# Mutating a minibinder against ribosomal-protein-alanine N-acetyltransferase

The target was a Bacillaceae ribosomal-protein-alanine N-acetyltransferase, possibly a single domain of it.

Target sequence: MIGIFQQLPTLETERLRLRKVTKNDVKDIFEYASIPEISKYTPWDYHENMGKTKELVNLLIKNYQTDCESDWAIELKLEKKVIGLCGFVRWHKHHGRIELAYSLSPEYWGKGIMTEAVTEVIDFGFKKMKLNRIGAKTMPENTGSVKLLEKVGMKQEGHLRDYWMVNGKLEDVLLYSILKGEWELKLSR

Starting binder sequence: MSPEARRLLYQFLYILEGIDQEADRLRLLERILPKVPEEDRAEVEEDMRSAIRSAVSYAIRMGKKV

A model of the two together, with the target as the first chain:
């Protein structure tokens, strides 16, 4: 009766608390989402004003209420600050597949933080959501994202030519995935 | 779920992938759902509406008009 995203659990790591987004998170999210660098490699744009951030936060919260796939807020425990989002889009329940979505404040790039968050979210997806496959898309030029996906054990399955319109230009996209059996094998080593 | 109900659900999900507008997604649901065997209709409707919510959420997050 009550679904996974209605009862989305808080996940804990060494540095991070991954928890439901709340309306109190708008300021922290806007702080990084308003930086133009956040959308350098994505088809969505940075947030020009707080209203855009409020719209995203309201959508994520509505998704909890309707048991639609949504995000955890990435809270850095030491600073009690939300510095990113990590979760899921495109849940194909009947086929057991989903796609990752994630963003992190540029101030916190290069510190292993997104790897730490994504690892927990992948594990949740395979253990709690009846998934067989988790996918991700990124531009080849987003080398930080490429390294992240490879480090968590994803395999590149495709190179999609002129797939996203990014800042007025058509850009290539890499398609990555990891299967449940591959994740389980990685954990056993 | 019966084989006929599953076939109709998969038909809906396949066609849904090509639809960009919420009104068209709802019209597809209204067209297919009555064909679902009565004993399966509630379960299939929930799966259809869940897929619509997922599609709408994705479109908004990617900056597409819903």
């Amino acid at each position: 009766m009550i679904g996974i995203f209605q009862q989305l659990p808080t996940l804990e790591t060494e540095r991070l608390r991954l928890r439901k987004v709340t309306k109190n998170d708008v300021k922290d999210i806007f702080e990084y989402a308003s930086i133009p660098e956040i959308s350098k490699y994505t088809p969505w744009d940075y947030h020009e004003n707080m209203g855009k951030t409020k719209e995203l936060v309201n959508l994520l919260i509505k998704n909890y209420q309707t048991d639609c796939e949504s995000d955890w807020a990435i809270e850095l425990k030491l600073e009690k600050k939300v510095i990113g989002l990590c979760g899921f889009v495109r849940w194909h329940k009947h086929h057991g597949r989903i796609e990752l979505a994630y963003s992190l404040s540029p101030e916190y790039w290069g510190k292993g933080i997104m790897t730490e968050a994504v690892t927990e979210v992948i594990d949740f997806g395979f253990k709690k959501m009846k998934l067989n496959r988790i996918g991700a898309k990124t531009m080849p030029e987003n080398t930080g994202s490429v390294k992240l996906l490879e480090k968590v054990g994803m395999k590149q399955e495709g190179h999609l030519r002129d797939y996203w319109m990014v800042n007025g230009k058509l850009e290539d996209v890499l398609l990555y995935s990891i299967l449940k059996g591959e994740w389980e094998l990685k954990l056993s080593r | 779920m019966s084989p006929e109900a599953r076939r109709l659900l998969y038909q809906f999900l396949y066609i849904l992938e090509g639809i960009d507008q919420e009104a068209d997604r709802l019209r597809l649901l209204e067209r297919i759902l009555p064909k679902v065997p009565e004993e399966d209709r509630a379960e299939v409707e929930e799966d259809m509406r869940s897929a619509i919510r997922s599609a709408v959420s994705y479109a908004i997050r990617m900056g597409k008009k819903v």

All structures and outcomes below came from computational prediction, not measurement, and real binding may differ.

## The binder's first and third helices

In terms of predicted binding, Ser50→Ile/Tyr58→Asn/Ile60→Leu was a large step backward from the starting design, which served as the running best. All three positions lay on the binder's helix 3. Ser50 had hydrogen-bonded to the target's Lys93, Tyr58 had rested against its Val89 and Arg90, and Ile60 had touched its Leu59. The mutant could not be placed reliably on the target. Losing a hydroxyl and an aromatic ring may both have mattered, but their effects could not be separated.

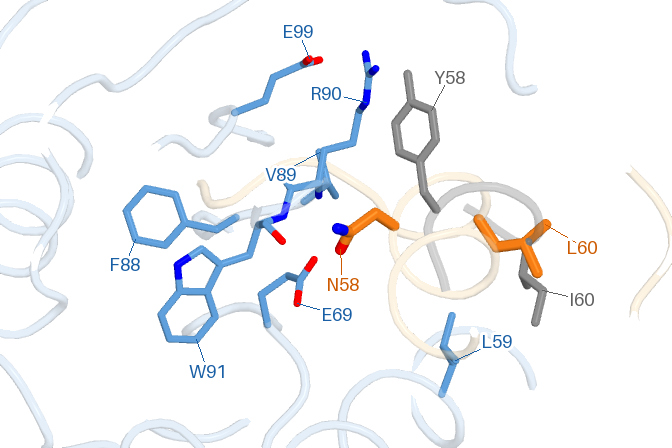
Ile60→Leu and Tyr58→Asn overlaid on the earlier pose near target Leu59, Val89 and Arg90, with old side chains gray, new ones orange and target residues blue. These views use one predicted model apiece and draw its polar contacts as dashes; a bond that most other predictions lack is treated as absent in the text.

The Leu13→Ala/Ser54→Thr mutant was predicted to bind far more weakly than the running best. Leu13, on helix 1, had leaned on the target's His94, while Ser54, on helix 3, had hydrogen-bonded to its Glu69. No dependable binding arrangement emerged. Alanine removes most of leucine's nonpolar surface, and threonine keeps a hydroxyl but adds a methyl branch, so either lost packing or crowding could have been responsible.

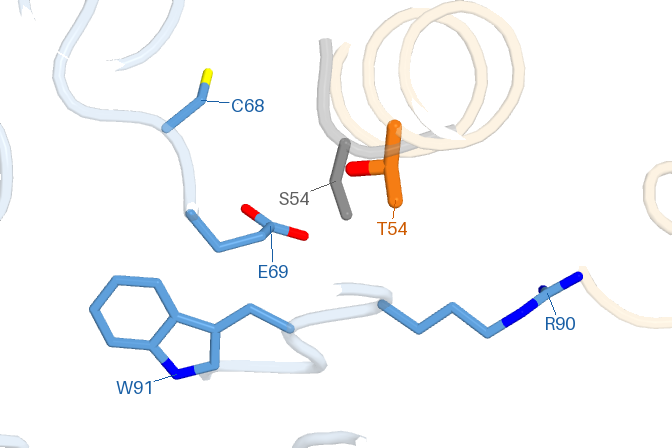
Ser54→Thr beside target Cys68, Glu69, Arg90 and Trp91.

After Tyr58→His, the modelled interface was much less stable. The tyrosine had covered the target's Val89 and Arg90, whereas the histidine mutant had no convincing placement. This single mutation suggested that a ring alone was not enough: histidine's is smaller and more polar, and probably a poorer partner for valine.

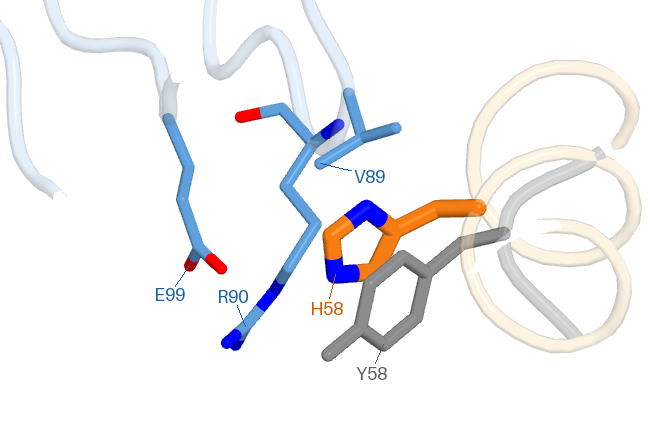
Tyr58→His overlaid on the earlier pose, with target Val89, Arg90 and Glu99.

Leu13→Met/Ser57→Pro/Arg61→Asn was a major setback for predicted binding. Besides Leu13's contact with target His94, it altered two sites on helix 3. Ser57 had hydrogen-bonded to the target's Asn63, and Arg61 had lain against its Leu59 and Val89 while forming a salt bridge with Asp71. The mutant's position was left uncertain. Proline tends to disrupt helices, and asparagine lacks arginine's reach and charge, making both reasonable suspects.

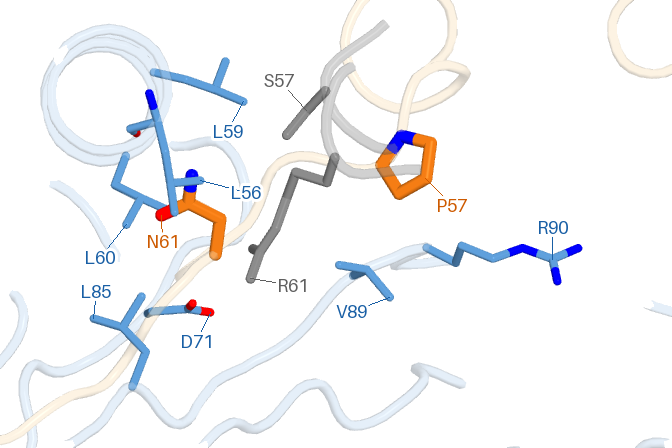
Arg61→Asn and Ser57→Pro overlaid on the earlier pose near target Leu59, Asp71 and Val89.

With Tyr10→Phe/Glu17→Leu/Arg61→Phe, the computed interaction lost a great deal of strength, and no trustworthy pose was found. On helix 1, Tyr10 had touched the target's His94 and Glu17 had paired with its Arg90. Neither leucine nor phenylalanine can form a salt bridge, so both that pairing and Arg61's link to target Asp71 were ruled out. This may explain the result, though no mutation was isolated.

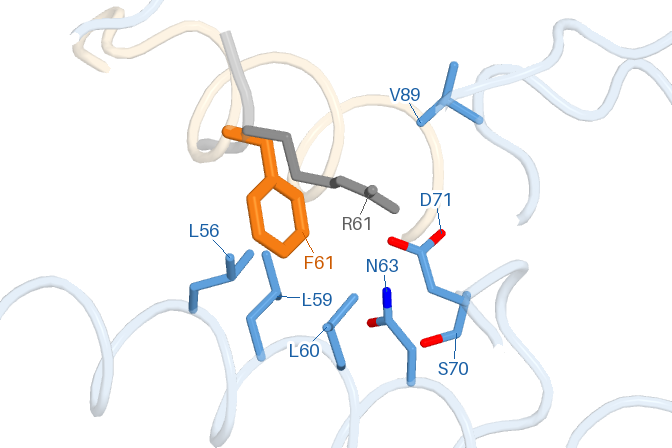
Arg61→Phe overlaid on the earlier pose, with target Leu59, Leu60, Asp71 and Val89.

## Helix 3 along the target's Glu69 and Arg90

Ser54→Tyr left the predicted interface far less stable. Serine had hydrogen-bonded to the target's Glu69, but the tyrosine mutant could not be docked with confidence. Tyrosine also carries a hydroxyl, though at the far end of a bulky ring. The site probably needed a small donor close to the backbone, a reading also compatible with the earlier threonine mutant.

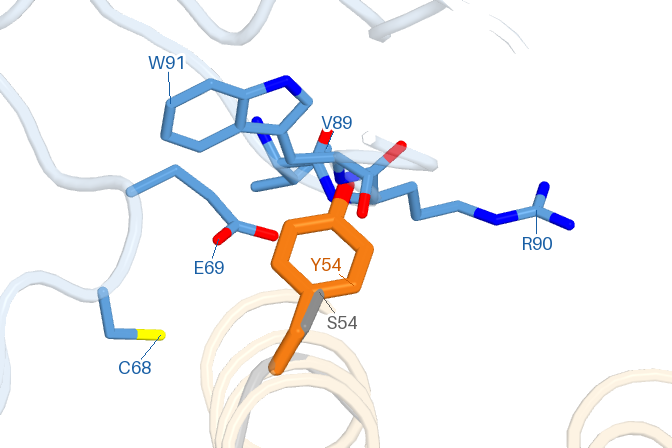
Ser54→Tyr overlaid on the earlier pose near target Cys68, Glu69, Arg90 and Trp91.

For modelled binding, Tyr58→Glu was a step backward from the running best. The glutamate still lay against the target's Arg90 and added a salt bridge to it, but tyrosine's contact with Val89 was gone. Complementary charge apparently made up for only part of what the broad, largely nonpolar ring had provided.

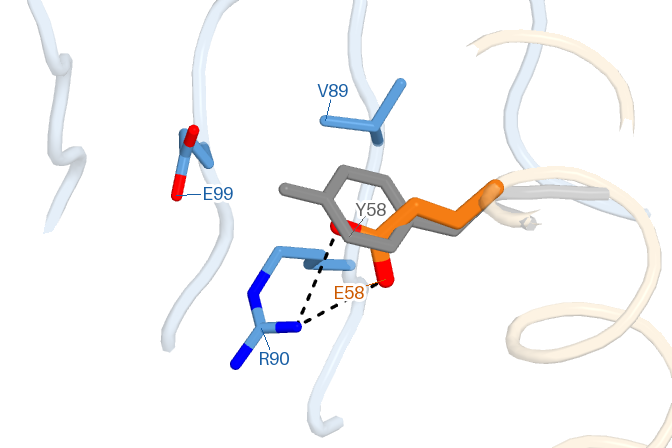
Tyr58→Glu with target Val89, Arg90 and Glu99.

The interaction made by Tyr58→Arg was computed to be much weaker than that of the running best. Where tyrosine had covered the target's Val89 and Arg90, arginine yielded no reliable pose. It removed the ring and would have set a positive charge beside Arg90. Repulsion could explain why it fared worse than glutamate.

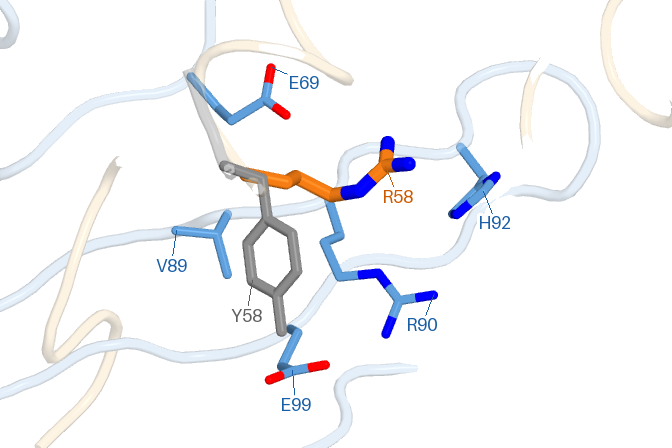
Tyr58→Arg overlaid on the earlier pose near target Val89, Arg90 and Glu99.

After Ser57→Trp, the predicted interface was less stable. Serine's hydrogen bond to the target's Asn63 gave way to broad packing against target Leu56, Leu59, Leu60, Asn63, Cys68, Glu69, Ser70 and Val89, with hydrogen bonds to the backbone of Glu69 and Phe88. Meanwhile, the binder's Arg61 lost touch with target Leu59 and met Ala101. More contact did not make a better design, perhaps because the large ring displaced a well-seated neighbor and buried polar groups.

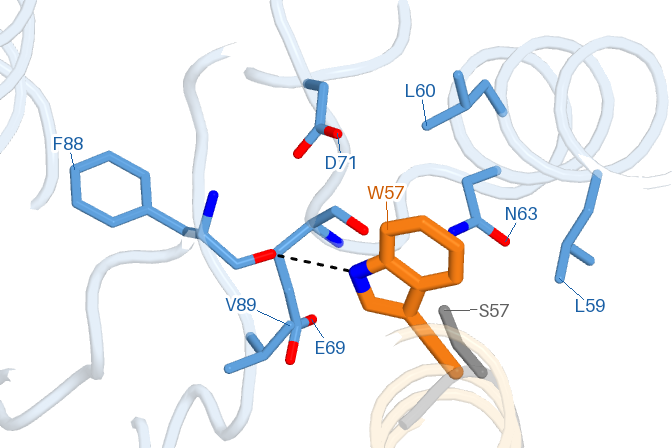
Ser57→Trp among target Leu59, Leu60, Asn63, Glu69, Phe88 and Val89.

In terms of predicted binding, Ala55→Gln was an improvement, and this mutant became the running best. Although position 55 lay on helix 3, neither side chain made a lasting contact with the target, so the contacts did not explain the gain.

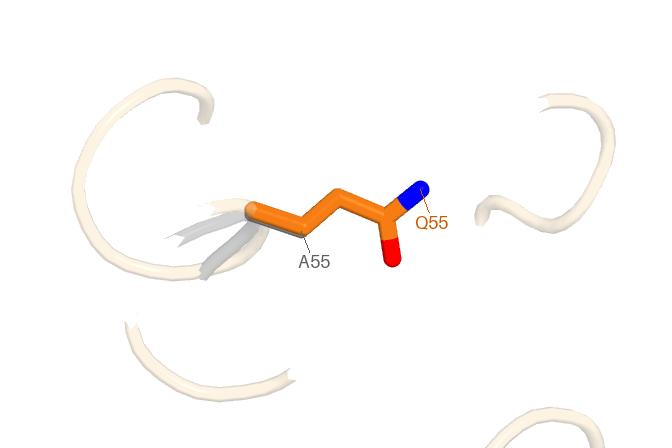
Ala55→Gln, with no target residue near enough to draw.

## Around the target's Lys93, His94 and Asp71

Glu17→Arg/Asp47→Asn/Ser50→Asp sharply weakened the modelled interaction and left no credible pose. In the running best, Glu17 only grazed the target's His92, while on helix 3 Asp47 hydrogen-bonded to its His94 and Ser50 to its Lys93. Aspartate might seem a natural partner for lysine, but hydrogen bonds depend on geometry as well as charge. The new arginine might also have been repelled by target Arg90. The cause remained unresolved.

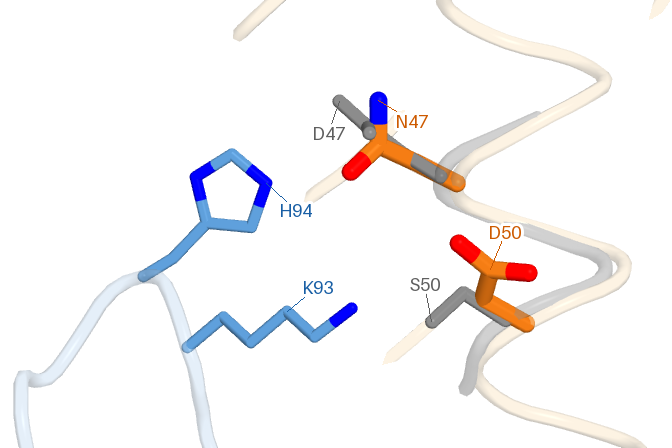
Ser50→Asp and Asp47→Asn overlaid on the earlier pose, with target Lys93 and His94.

Tyr10→Phe/Gln21→Lys/Arg25→Met made the predicted interface more stable, and all three mutations joined Gln55 in the running best. Phe10 rested on the target's His94 as tyrosine had, suggesting that the hydroxyl was dispensable. Position 21, in a loop, and position 25, on helix 2, had no persistent target contact before or after. The binder's Arg53 even lost its hydrogen bond to the backbone of target Thr66. The contacts offered no clear reason for the gain, and no single mutation could be credited.

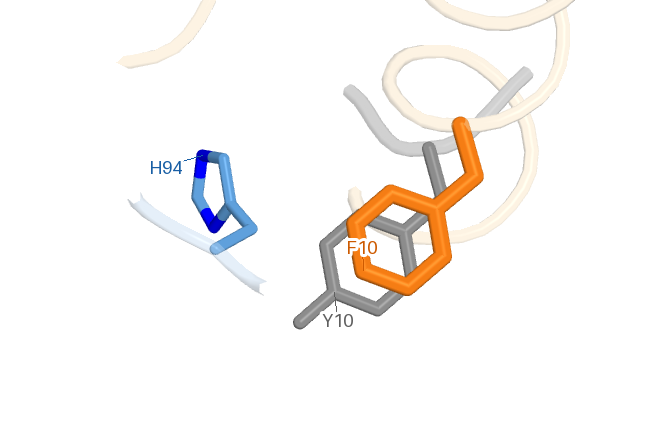
Tyr10→Phe beside target His94.

For computed binding, Leu9→Ser/Arg61→Tyr was a step back from the running best. Shortening Leu9 on helix 1 ended its contact with the target's His94. Tyr61 kept arginine's contacts with target Leu59 and Val89 and added packing on Leu56, Leu60, Asp71 and Ala101, but the salt bridge to Asp71 became a hydrogen bond. Elsewhere, binder Phe10 reached target His95 and binder Met62 reached Trp44, while binder Asp47 lost its hydrogen bond to His94. The added packing seemingly failed to offset the losses at Asp71, at His94, or both.

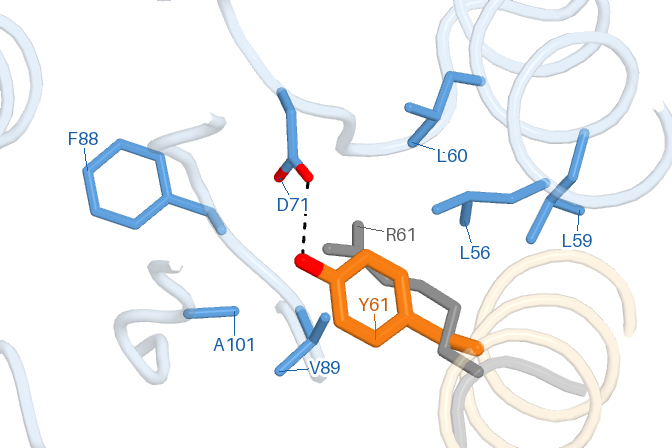
Arg61→Tyr among target Leu56, Leu59, Leu60, Asp71, Val89 and Ala101.

## Helix 2, its preceding loop and the end of helix 3

The Ala23→Pro mutant roughly kept the predicted strength of the running best and was not carried forward. Neither residue engaged the target consistently. Position 23 lay near the start of helix 2, where proline is usually easier to accommodate than in mid-helix.

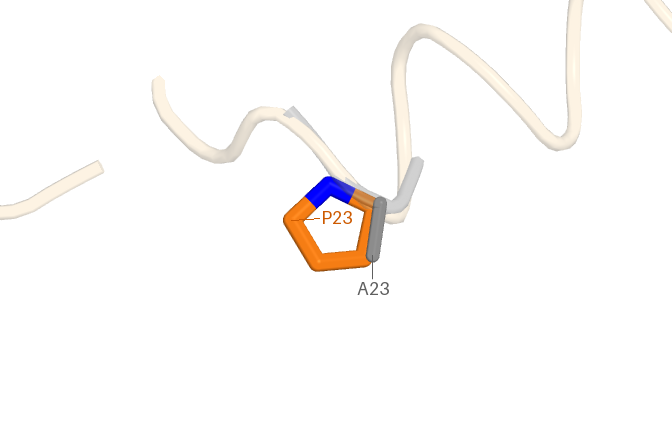
Ala23→Pro, with no target residue close enough to show.

After Ser54→Phe/Ile60→Arg/Met62→Trp, the modelled interface was far less stable, with no well-defined pose. Phenylalanine could not reproduce Ser54's hydrogen bond to the target's Glu69. Arginine put a charge where Ile60 had met target Leu59, and tryptophan added bulk where Met62 had met target Pro43. The result echoed that of tyrosine at position 54, although any of these mutations could have contributed.

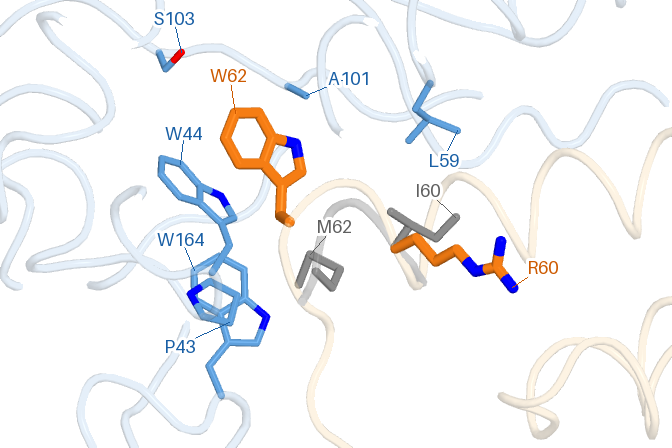
Met62→Trp and Ile60→Arg overlaid on the earlier pose near target Pro43, Trp44, Leu59 and Trp164.

In terms of predicted binding, Ile19→Val was neither a gain nor a loss, and the running best kept isoleucine. This loop position had no stable contact with the target in either form, so trimming a methyl group probably changed little.

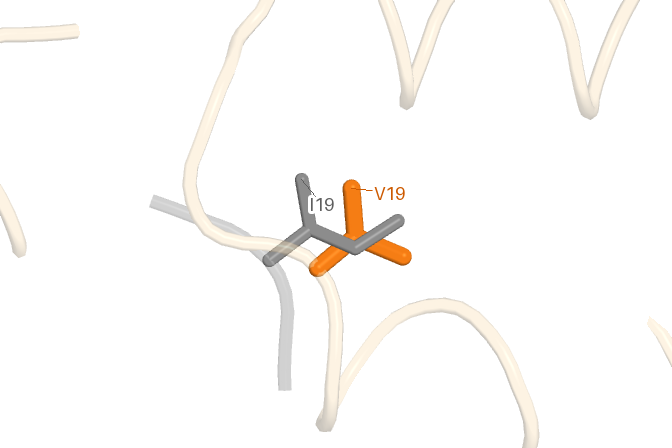
Ile19→Val, with no target residue within drawing range.

With Asp20→Glu/Glu22→Lys, the computed interaction gained strength, and both mutations entered the running best. Neither loop position 20 nor position 22, at the start of helix 2, held a target contact before or after. The pair made the binder's net charge more positive and may have influenced its fold, but the contacts left the gain unexplained.

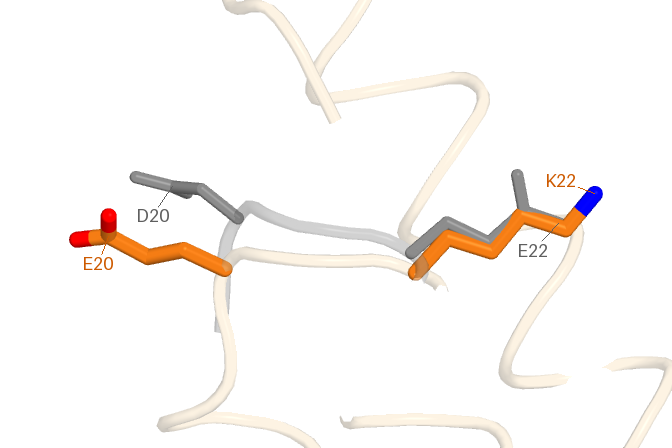
Asp20→Glu and Glu22→Lys, with no target residue nearby to draw.

## The interface as a whole

The best design overall carried Tyr10→Phe/Asp20→Glu/Gln21→Lys/Glu22→Lys/Arg25→Met/Ala55→Gln. It was predicted to bind far better than the starting design, with a confidently modelled interface.

Final binder sequence: MSPEARRLLFQFLYILEGIEKKADMLRLLERILPKVPEEDRAEVEEDMRSAIRSQVSYAIRMGKKV

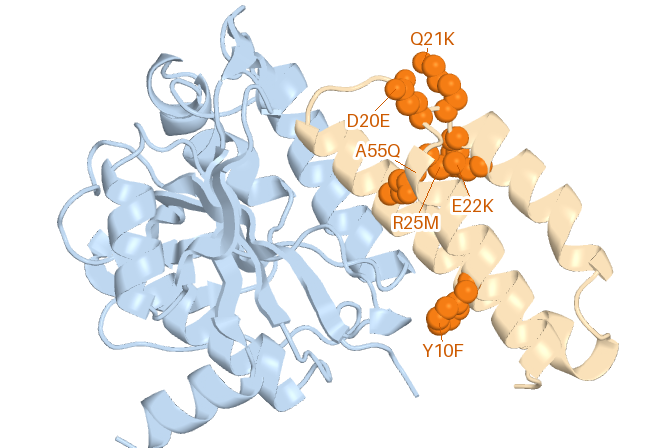
The final complex, with the target pale blue, the binder pale orange and side chains that differ from the start shown as orange spheres.

The predictions favored preserving the binder's helix 3 face. Single mutations gave the firmest evidence: a large aromatic Tyr58 over the target's Val89 and Arg90, and small hydrogen-bonding serines at 54 and 57 facing its Glu69 and Asn63. Combined mutations gave weaker support for a long, positive Arg61 reaching target Asp71, Ser50 bonding to Lys93, and nonpolar Ile60 and Met62 against Leu59 and Pro43. Binder Arg53 also rested on target Thr66, while helix 1 met target His94 with nonpolar Leu9, Phe10 and Leu13.

The predictions disfavored bulky rings at 54 or 57 and smaller or charged replacements at 58, especially a positive one. Mutants that removed Arg61's charge or shortened Leu9 or Leu13 also fell behind, though always alongside other changes. Every predicted gain kept the contacting side chains of helix 3 and included mutations outside the direct interface, which made such positions worth exploring even though their role remained unexplained.